Designing a small binder for an archaeal transcription initiation factor IIB

How can one small protein suit a surface that is both greasy and charged? This site on transcription initiation factor IIB from Nitrososphaerota sets leucines, valines and a tyrosine among acidic and basic side chains. A binder has to cover the nonpolar parts while leaving nearby charges either a partner or access to water.

The target sequence, possibly a single domain of the protein, is: MNIKKGDLAACYRLLVKELDLKIPVVDSVQNVARIASKIGLSEKTKRHAIDILRRAEETKISAGKNPMALAATALYISCVIMGEGHTQRDFAEAANITEVTIRNRYKGLFALIKD

The starting binder, two helices followed by a loop, is: SEAEDQAMMAKGLTILSRTLAKVRALKRAGKDEEIDASVRASAFEGLRIAQEMLVSDPPLLNPDNQ

Structure prediction before any mutation:
Amino acid sequence: MNIKKGDLAACYRLLVKELDLKIPVVDSVQNVARIASKIGLSEKTKRHAIDILRRAEETKISAGKNPMALAATALYISCVIMGEGHTQRDFAEAANITEVTIRNRYKGLFALIKD
Amino acid sequence: SEAEDQAMMAKGLTILSRTLAKVRALKRAGKDEEIDASVRASAFEGLRIAQEMLVSDPPLLNPDNQ
Repeated sequence: MNIKKGDLAACYRLLVKELDLKIPVVDSVQNVARIASKIGLSEKTKRHAIDILRRAEETKISAGKNPMALAATALYISCVIMGEGHTQRDFAEAANITEVTIRNRYKGLFALIKD
Repeated sequence: SEAEDQAMMAKGLTILSRTLAKVRALKRAGKDEEIDASVRASAFEGLRIAQEMLVSDPPLLNPDNQ
């Protein structure tokens, strides 16, 4: 039997409500999706970027930093790893930030990739 | 691959449904304090899997915050 995304999502939403959670990763998923849709990135790239951002939250590297900058940088790193051929400027423009901001966040986020 | 995605979705669904049932049972019994770190750890594992599998469908994760 095929597990549908709707089935998984329903359980997710109910558990979030039952525990009254405020989950920062939900905001990160929305930021990733918004930037990625402007550029046209693959599912694999989006998922990889979300994993980077989750690790950044777990290690507190994301504390005090602009969420859009983190999302754009994670997507840029993920795009390079997946070989999808986009520039830092593409992500900066999509996220309405500067290339300098992406560059400043790059090393810290790249270090979170378990490879 | 589609098979790997289905396996991960099944894992996520199993964790979330078990945890949800446990949380609901505890709340119905007035045992909210038994929703401890262990129960919450299971919840976050399932939530993490769901977030990764649903990344391209953000409204599914939080339709009320559209």

All structures and binding outcomes here are computed, and none has been tested by experiment. Each trial mutates the best binder so far, called the parent, and is compared with it.

What does L61Y do to the binder's predicted affinity? It lowers it. In the binder's loop, L61 rests against target Y12 and V29, whereas the tyrosine lies against target Q30 instead. The larger, more polar ring may fit poorly in the nonpolar spot that leucine occupies.

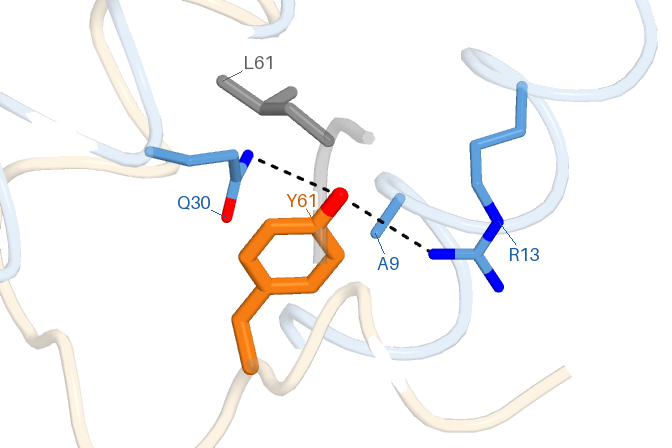
L61Y near target A9, R13 and Q30, with the old binder laid onto the new pose; in the close-ups, old side chains are gray, new ones orange and target residues blue. Only one of the repeated predictions is pictured each time, with dashes for its possible hydrogen bonds; the text counts only contacts that most of the models share.

Which direction does modelled binding move with Q6N+T19Y? Downward. In the parent's first helix, Q6 lies along target N2 and I3 and hydrogen-bonds to the I3 backbone, while T19 meets target L15. Asparagine may be too short for that bond, or tyrosine too bulky, but the variant cannot be placed reliably enough to tell.

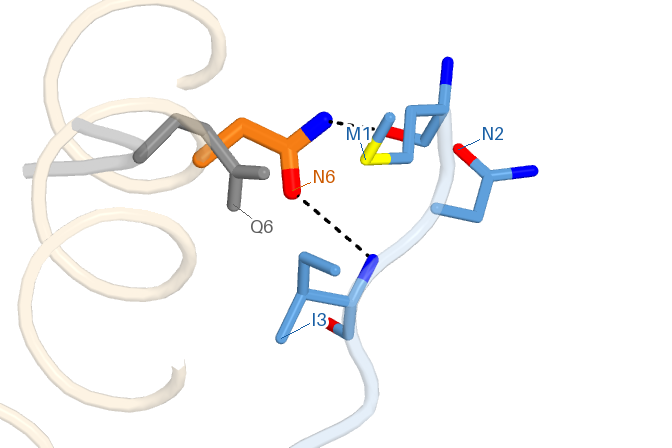
Q6N beside target M1, N2 and I3.

How would binding shift if the binder took on L47H+L54I? It would likely weaken sharply. Both leucines belong to the second helix, L47 against target Y12 and L54 against target K5 and A9. One mutation adds polarity and the other changes shape, and with no dependable model of the complex, this trial cannot separate their effects.

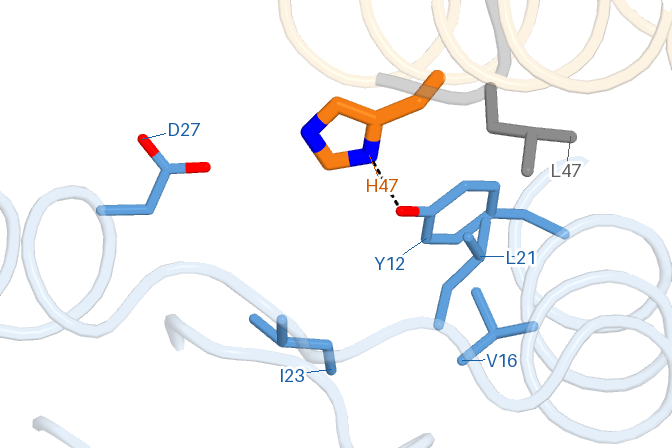
L47H among target Y12, V16, L21, I23 and D27.

Is L60W an improvement or a regression over the parent? Neither; predicted binding is on par. Loop residue L60 hydrogen-bonds through its backbone to target R13, and the tryptophan makes no consistent contact. A large ring presumably earns nothing without a surface to cover. The parent stays.

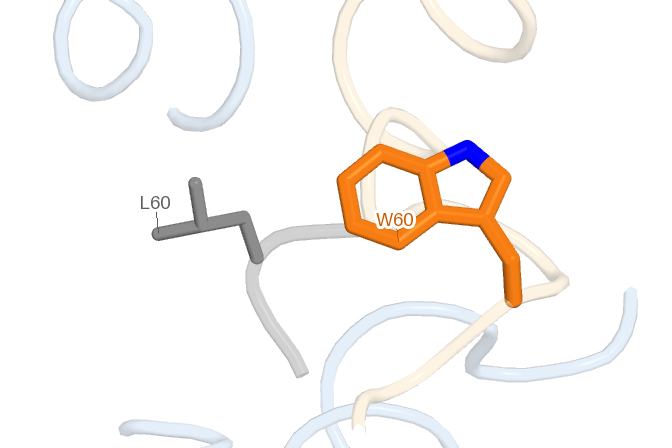
L60W with the old binder laid onto the new pose, and no target residue close enough to draw.

How does L54I alone look for binding? Poor; it is predicted to deteriorate. Isoleucine keeps the contact with target A9 but trades target K5 for L8, and the salt bridge from binder D57 to target K5 disappears. Branching next to the backbone may unsettle this end of the helix. The loss is smaller than with L47H+L54I, suggesting that the histidine does harm of its own in that pair.

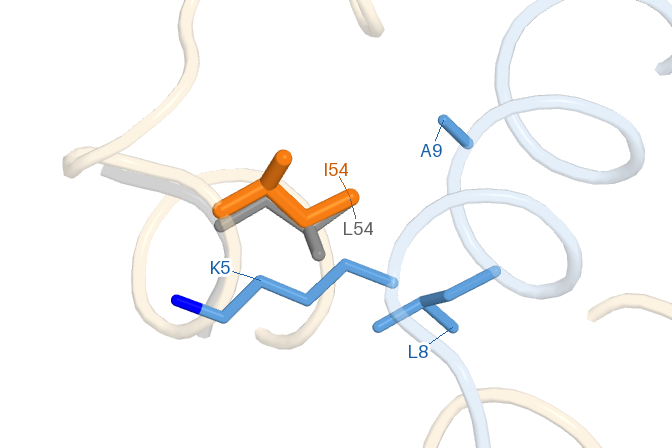
L54I beside target K5, L8 and A9.

What does Q6Y+L16V do to the computed affinity? It reduces it. This replaces the glutamine that bonds to the backbone of target I3 and shortens a first-helix leucine touching target C11 and Y12. The variant's placement is uncertain, so either could be responsible, though both pairs that remove binder Q6 fare worse.

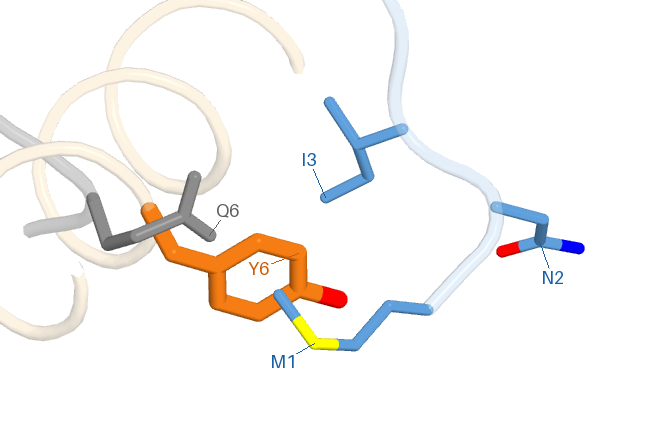
Q6Y beside target M1, N2 and I3.

Which way does predicted binding move with Q51E+E52K? Upward. On the second helix, E51 keeps the glutamine's hydrogen bond to target Y12 and adds a salt bridge to target R54. The old E52 also pairs with that arginine, but sits close to the like charge of target D51. The new K52 forms a salt bridge with that aspartate and lies along target R47.

The likely lesson is that the pair preserves a partner for the arginine while turning a repulsion into an attraction. Neither mutation is tested alone, and both pass into the new parent.

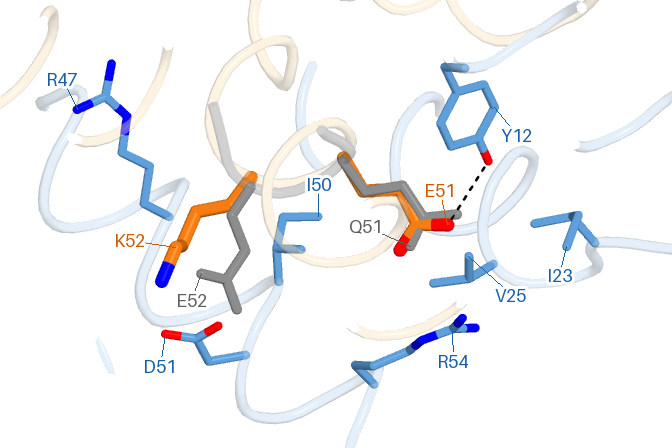
Q51E+E52K with target Y12, I23, V25, R47, I50, D51 and R54.

How would binding respond to T19R+K27R? It would probably not shift. On the first helix, R19 touches target L15 as the threonine does, and R27 repeats the lysine's salt bridge and backbone hydrogen bond with target E18. The arginines appear to do the same jobs as the residues they replace, and they are not kept.

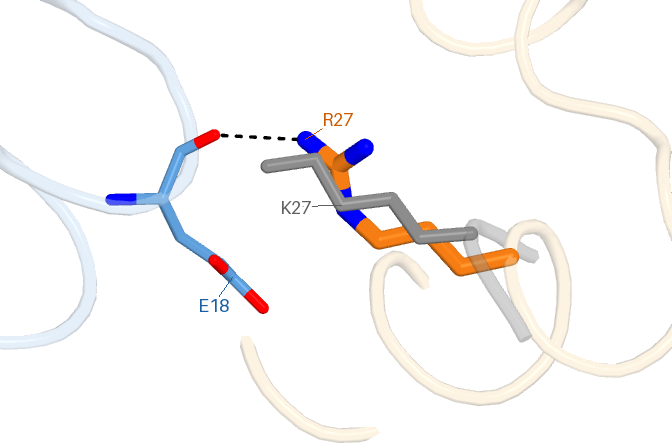
K27R beside target E18.

Is M53W a step forward or back from the parent? A large step back in predicted binding. Tryptophan meets target L8 and R47, just as this second-helix methionine does, but the surroundings change. Binder A50 loses target Y12, binder D57 loses its salt bridge to target K5, and binder S56 trades its hydrogen bond to target K46 for one to K5. The rigid ring may displace neighbors that a flexible methionine accommodates.

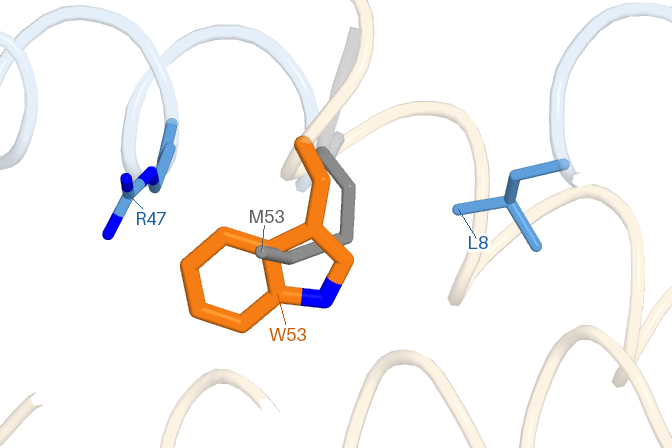
M53W beside target L8 and R47.

How does K27E+L54R look for binding? Very poor, by prediction. The first mutation puts an acid where lysine pairs with target E18, and the second puts a base where leucine touches target K5. Both invite repulsion, but that is an inference from the parent, because the variant finds no trustworthy binding position.

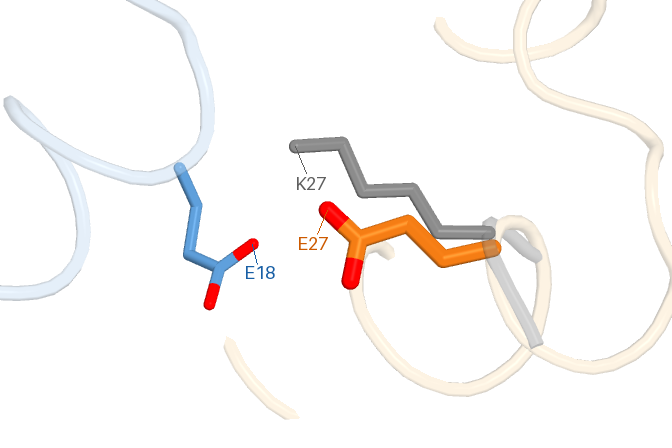
K27E beside target E18, with the variant laid onto the earlier design's pose.

What does G12N+E51I do to the expected affinity? It cuts it steeply. In the first helix, G12 only grazes target L8, and asparagine presses against it, while binder M9 loses its contact there. I51 still touches target V25 but cannot make the glutamate's hydrogen bond to target Y12 or salt bridge to target R54. Crowding near the glycine site and the loss of these polar links could both contribute.

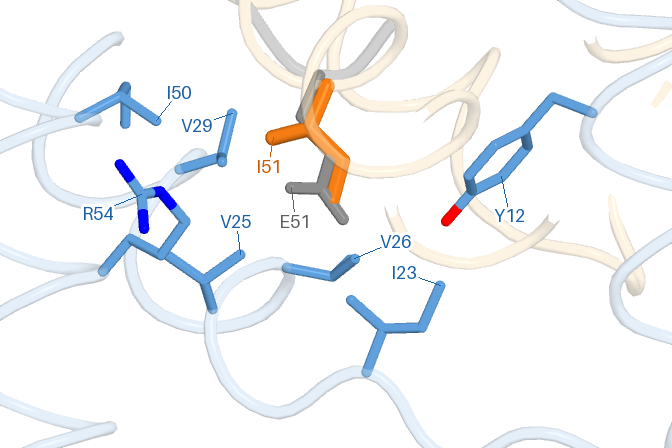
E51I among target Y12, I23, V25, V26, V29, I50 and R54.

Which direction does computed binding take with S56D+N62D? Downward. Loop residue S56 hydrogen-bonds to target E43 and K46. Aspartate gains a salt bridge to the lysine but brings its charge close to the glutamate, while binder position 62 only brushes target R13 and V26 either way. A neutral hydroxyl may be better suited to sitting between opposite charges, although the pair does not isolate it.

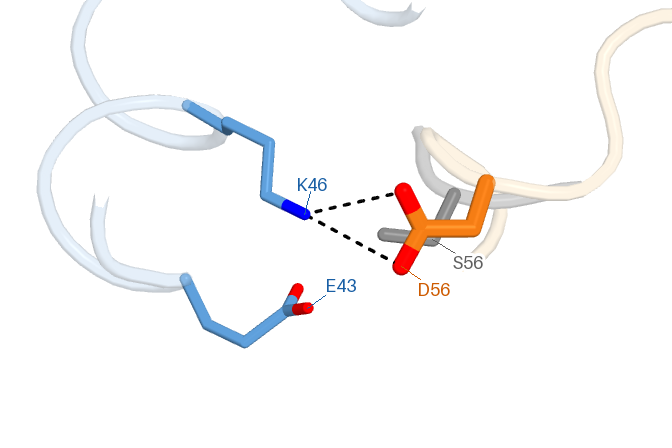
S56D beside target E43 and K46.

How would binding change with L20Y+P58I? It would probably strengthen. On the first helix, Y20 covers the same target residues as leucine, L14, L15 and E18, and binder V23 and K27 now also rest against that glutamate. In the loop, proline touches target V29, Q30 and A33, while isoleucine keeps only Q30 in this model. A broader ring or a freer loop backbone might help, but the contacts do not settle which. Both mutations enter the parent.

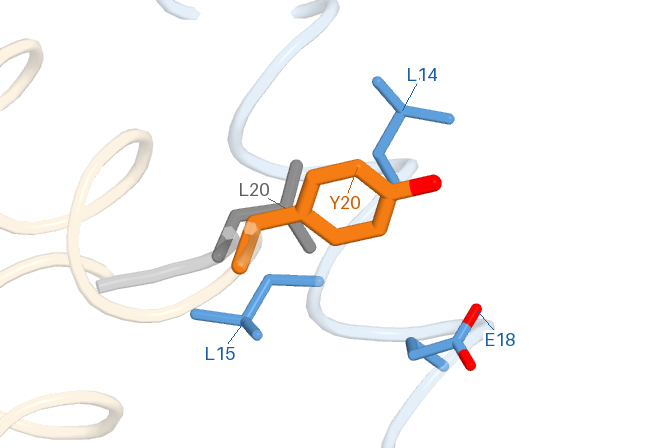
L20Y beside target L14, L15 and E18.

Does D5E+E51K improve on the parent or fall behind it? It falls far behind in modelled binding, and the binder shifts on the target. First-helix D5 has a salt bridge to target R47, but the longer glutamate merely skims target K5. K51 abandons target Y12 and R54 and pairs with target D27. A lysine plausibly turns away from the arginine, and its new salt bridge does not rescue the pair.

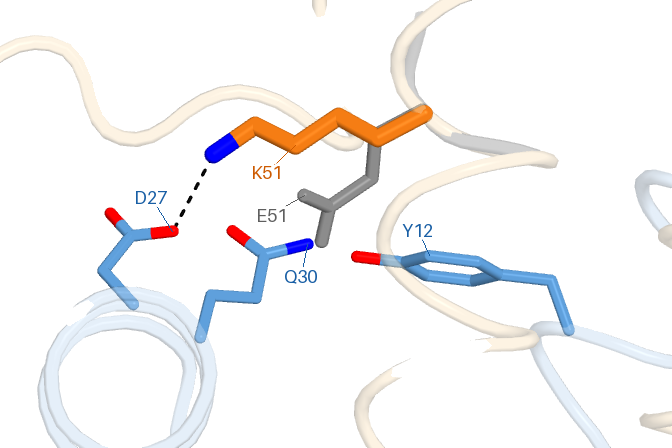
E51K with target Y12, D27 and Q30, the old binder laid onto the new pose.

How does I58T+L60Y look for binding? Unfavorable; the prediction worsens. In the loop, threonine gives up the isoleucine's contact with target Q30 and only lightly meets target V25, V29 and A33. Y60 keeps the backbone hydrogen bond to target R13. Since position 60 tolerates tryptophan in an earlier parent, the smaller, more polar residue at 58 is the likelier cause, though this is unproven.

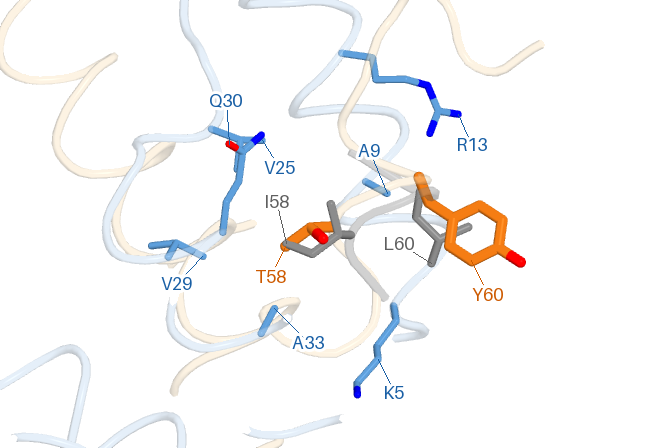
I58T+L60Y with target K5, A9, R13, V25, V29, Q30 and A33.

What does L16M+K52R do to predicted affinity? Nothing meaningful. M16 retains target C11 and Y12 and also reaches target L8 and L15. R52, like the lysine, lies against target R47 and I50 and pairs with target D51. Both preserve the original chemistry, and the added contacts bring no evident gain, so the parent stands.

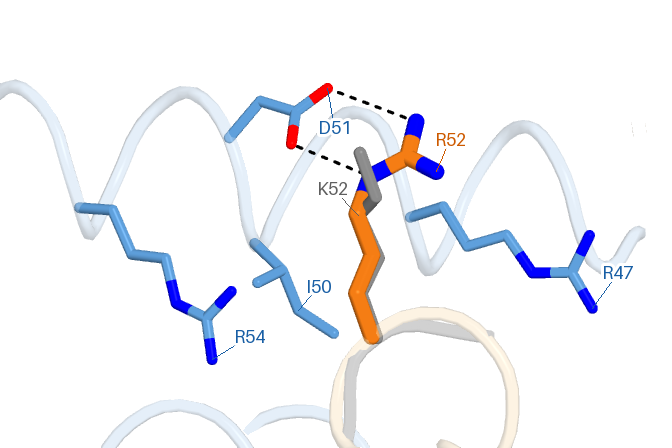
K52R with target R47, I50, D51 and R54.

Which way does modelled binding go with E51H+M53E? Far downward. Histidine removes the negative charge that pairs with target R54, while glutamate puts a charge where methionine touches target L8 and R47. No reliable complex emerges to apportion the blame. Still, every pair that replaces binder E51 does much worse, as does each variant that replaces M53.

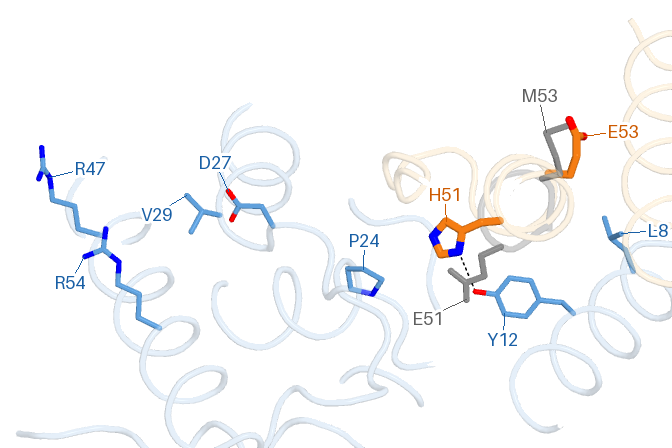
E51H+M53E with target L8, Y12, P24, D27, V29, R47 and R54.

How would binding shift with F44Y? It would probably strengthen. On the second helix, either ring rests against target L21, and the added hydroxyl makes no identified hydrogen bond. The contacts do not explain the gain, but it belongs to this mutation alone, which is kept.

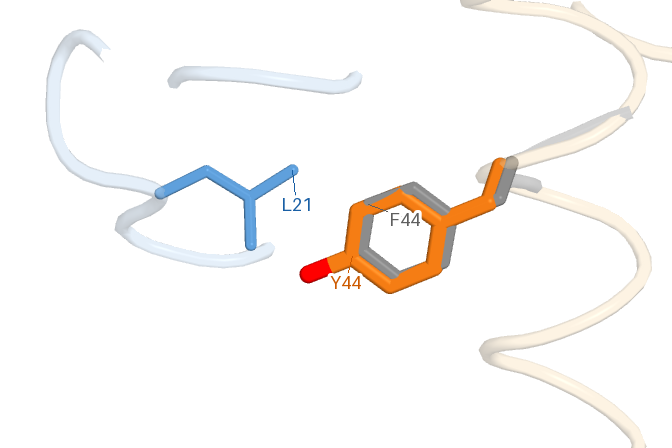
F44Y beside target L21.

The best design overall carries L20Y+F44Y+Q51E+E52K+P58I. It is predicted to bind far better than the starting binder, and its interface is modelled with confidence.

Its sequence is: SEAEDQAMMAKGLTILSRTYAKVRALKRAGKDEEIDASVRASAYEGLRIAEKMLVSDIPLLNPDNQ

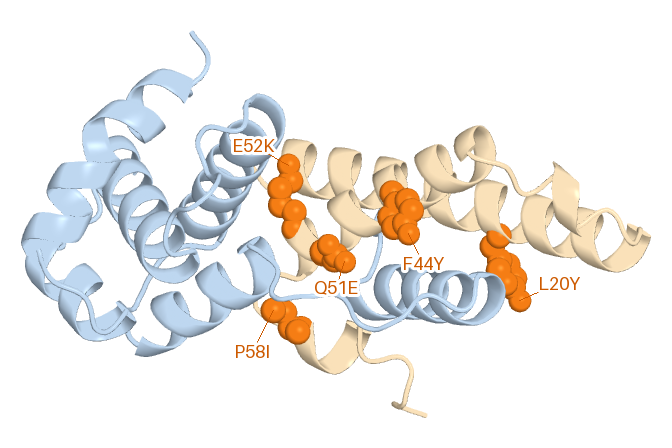
The whole final complex, with the target pale blue, the binder pale orange and side chains that differ from the start shown as orange spheres.

So what does this target want from a binder? The predictions favor nonpolar cover for the target helix bearing L8, C11, Y12 and L15, supplied by binder M9, L13, L16, L47, A50 and L54. Leucine is preferred at binder positions 54 and 61, and methionine at 53. Tyrosine is favored at binder position 44, against target L21, while binder Y20 and I58 are supported only as a pair.

Around that cover, the predictions favor matched polar groups: an acid at binder position 51 for target Y12 and R54, a base at 52 for target D51, and a base at 27 for target E18. Lysine and arginine both appear to serve at those basic positions. Binder Q6, bonded to the backbone of target I3, and S56, between target E43 and K46, seem worth keeping, though the evidence comes from paired mutations.

The models argue against a bulky ring at binder position 53 or 61 and isoleucine at 54. Less directly, they discourage histidine at 47, removing the acid at 51, and placing a charge beside its like. Extra bulk at binder position 60 is predicted to bring no benefit.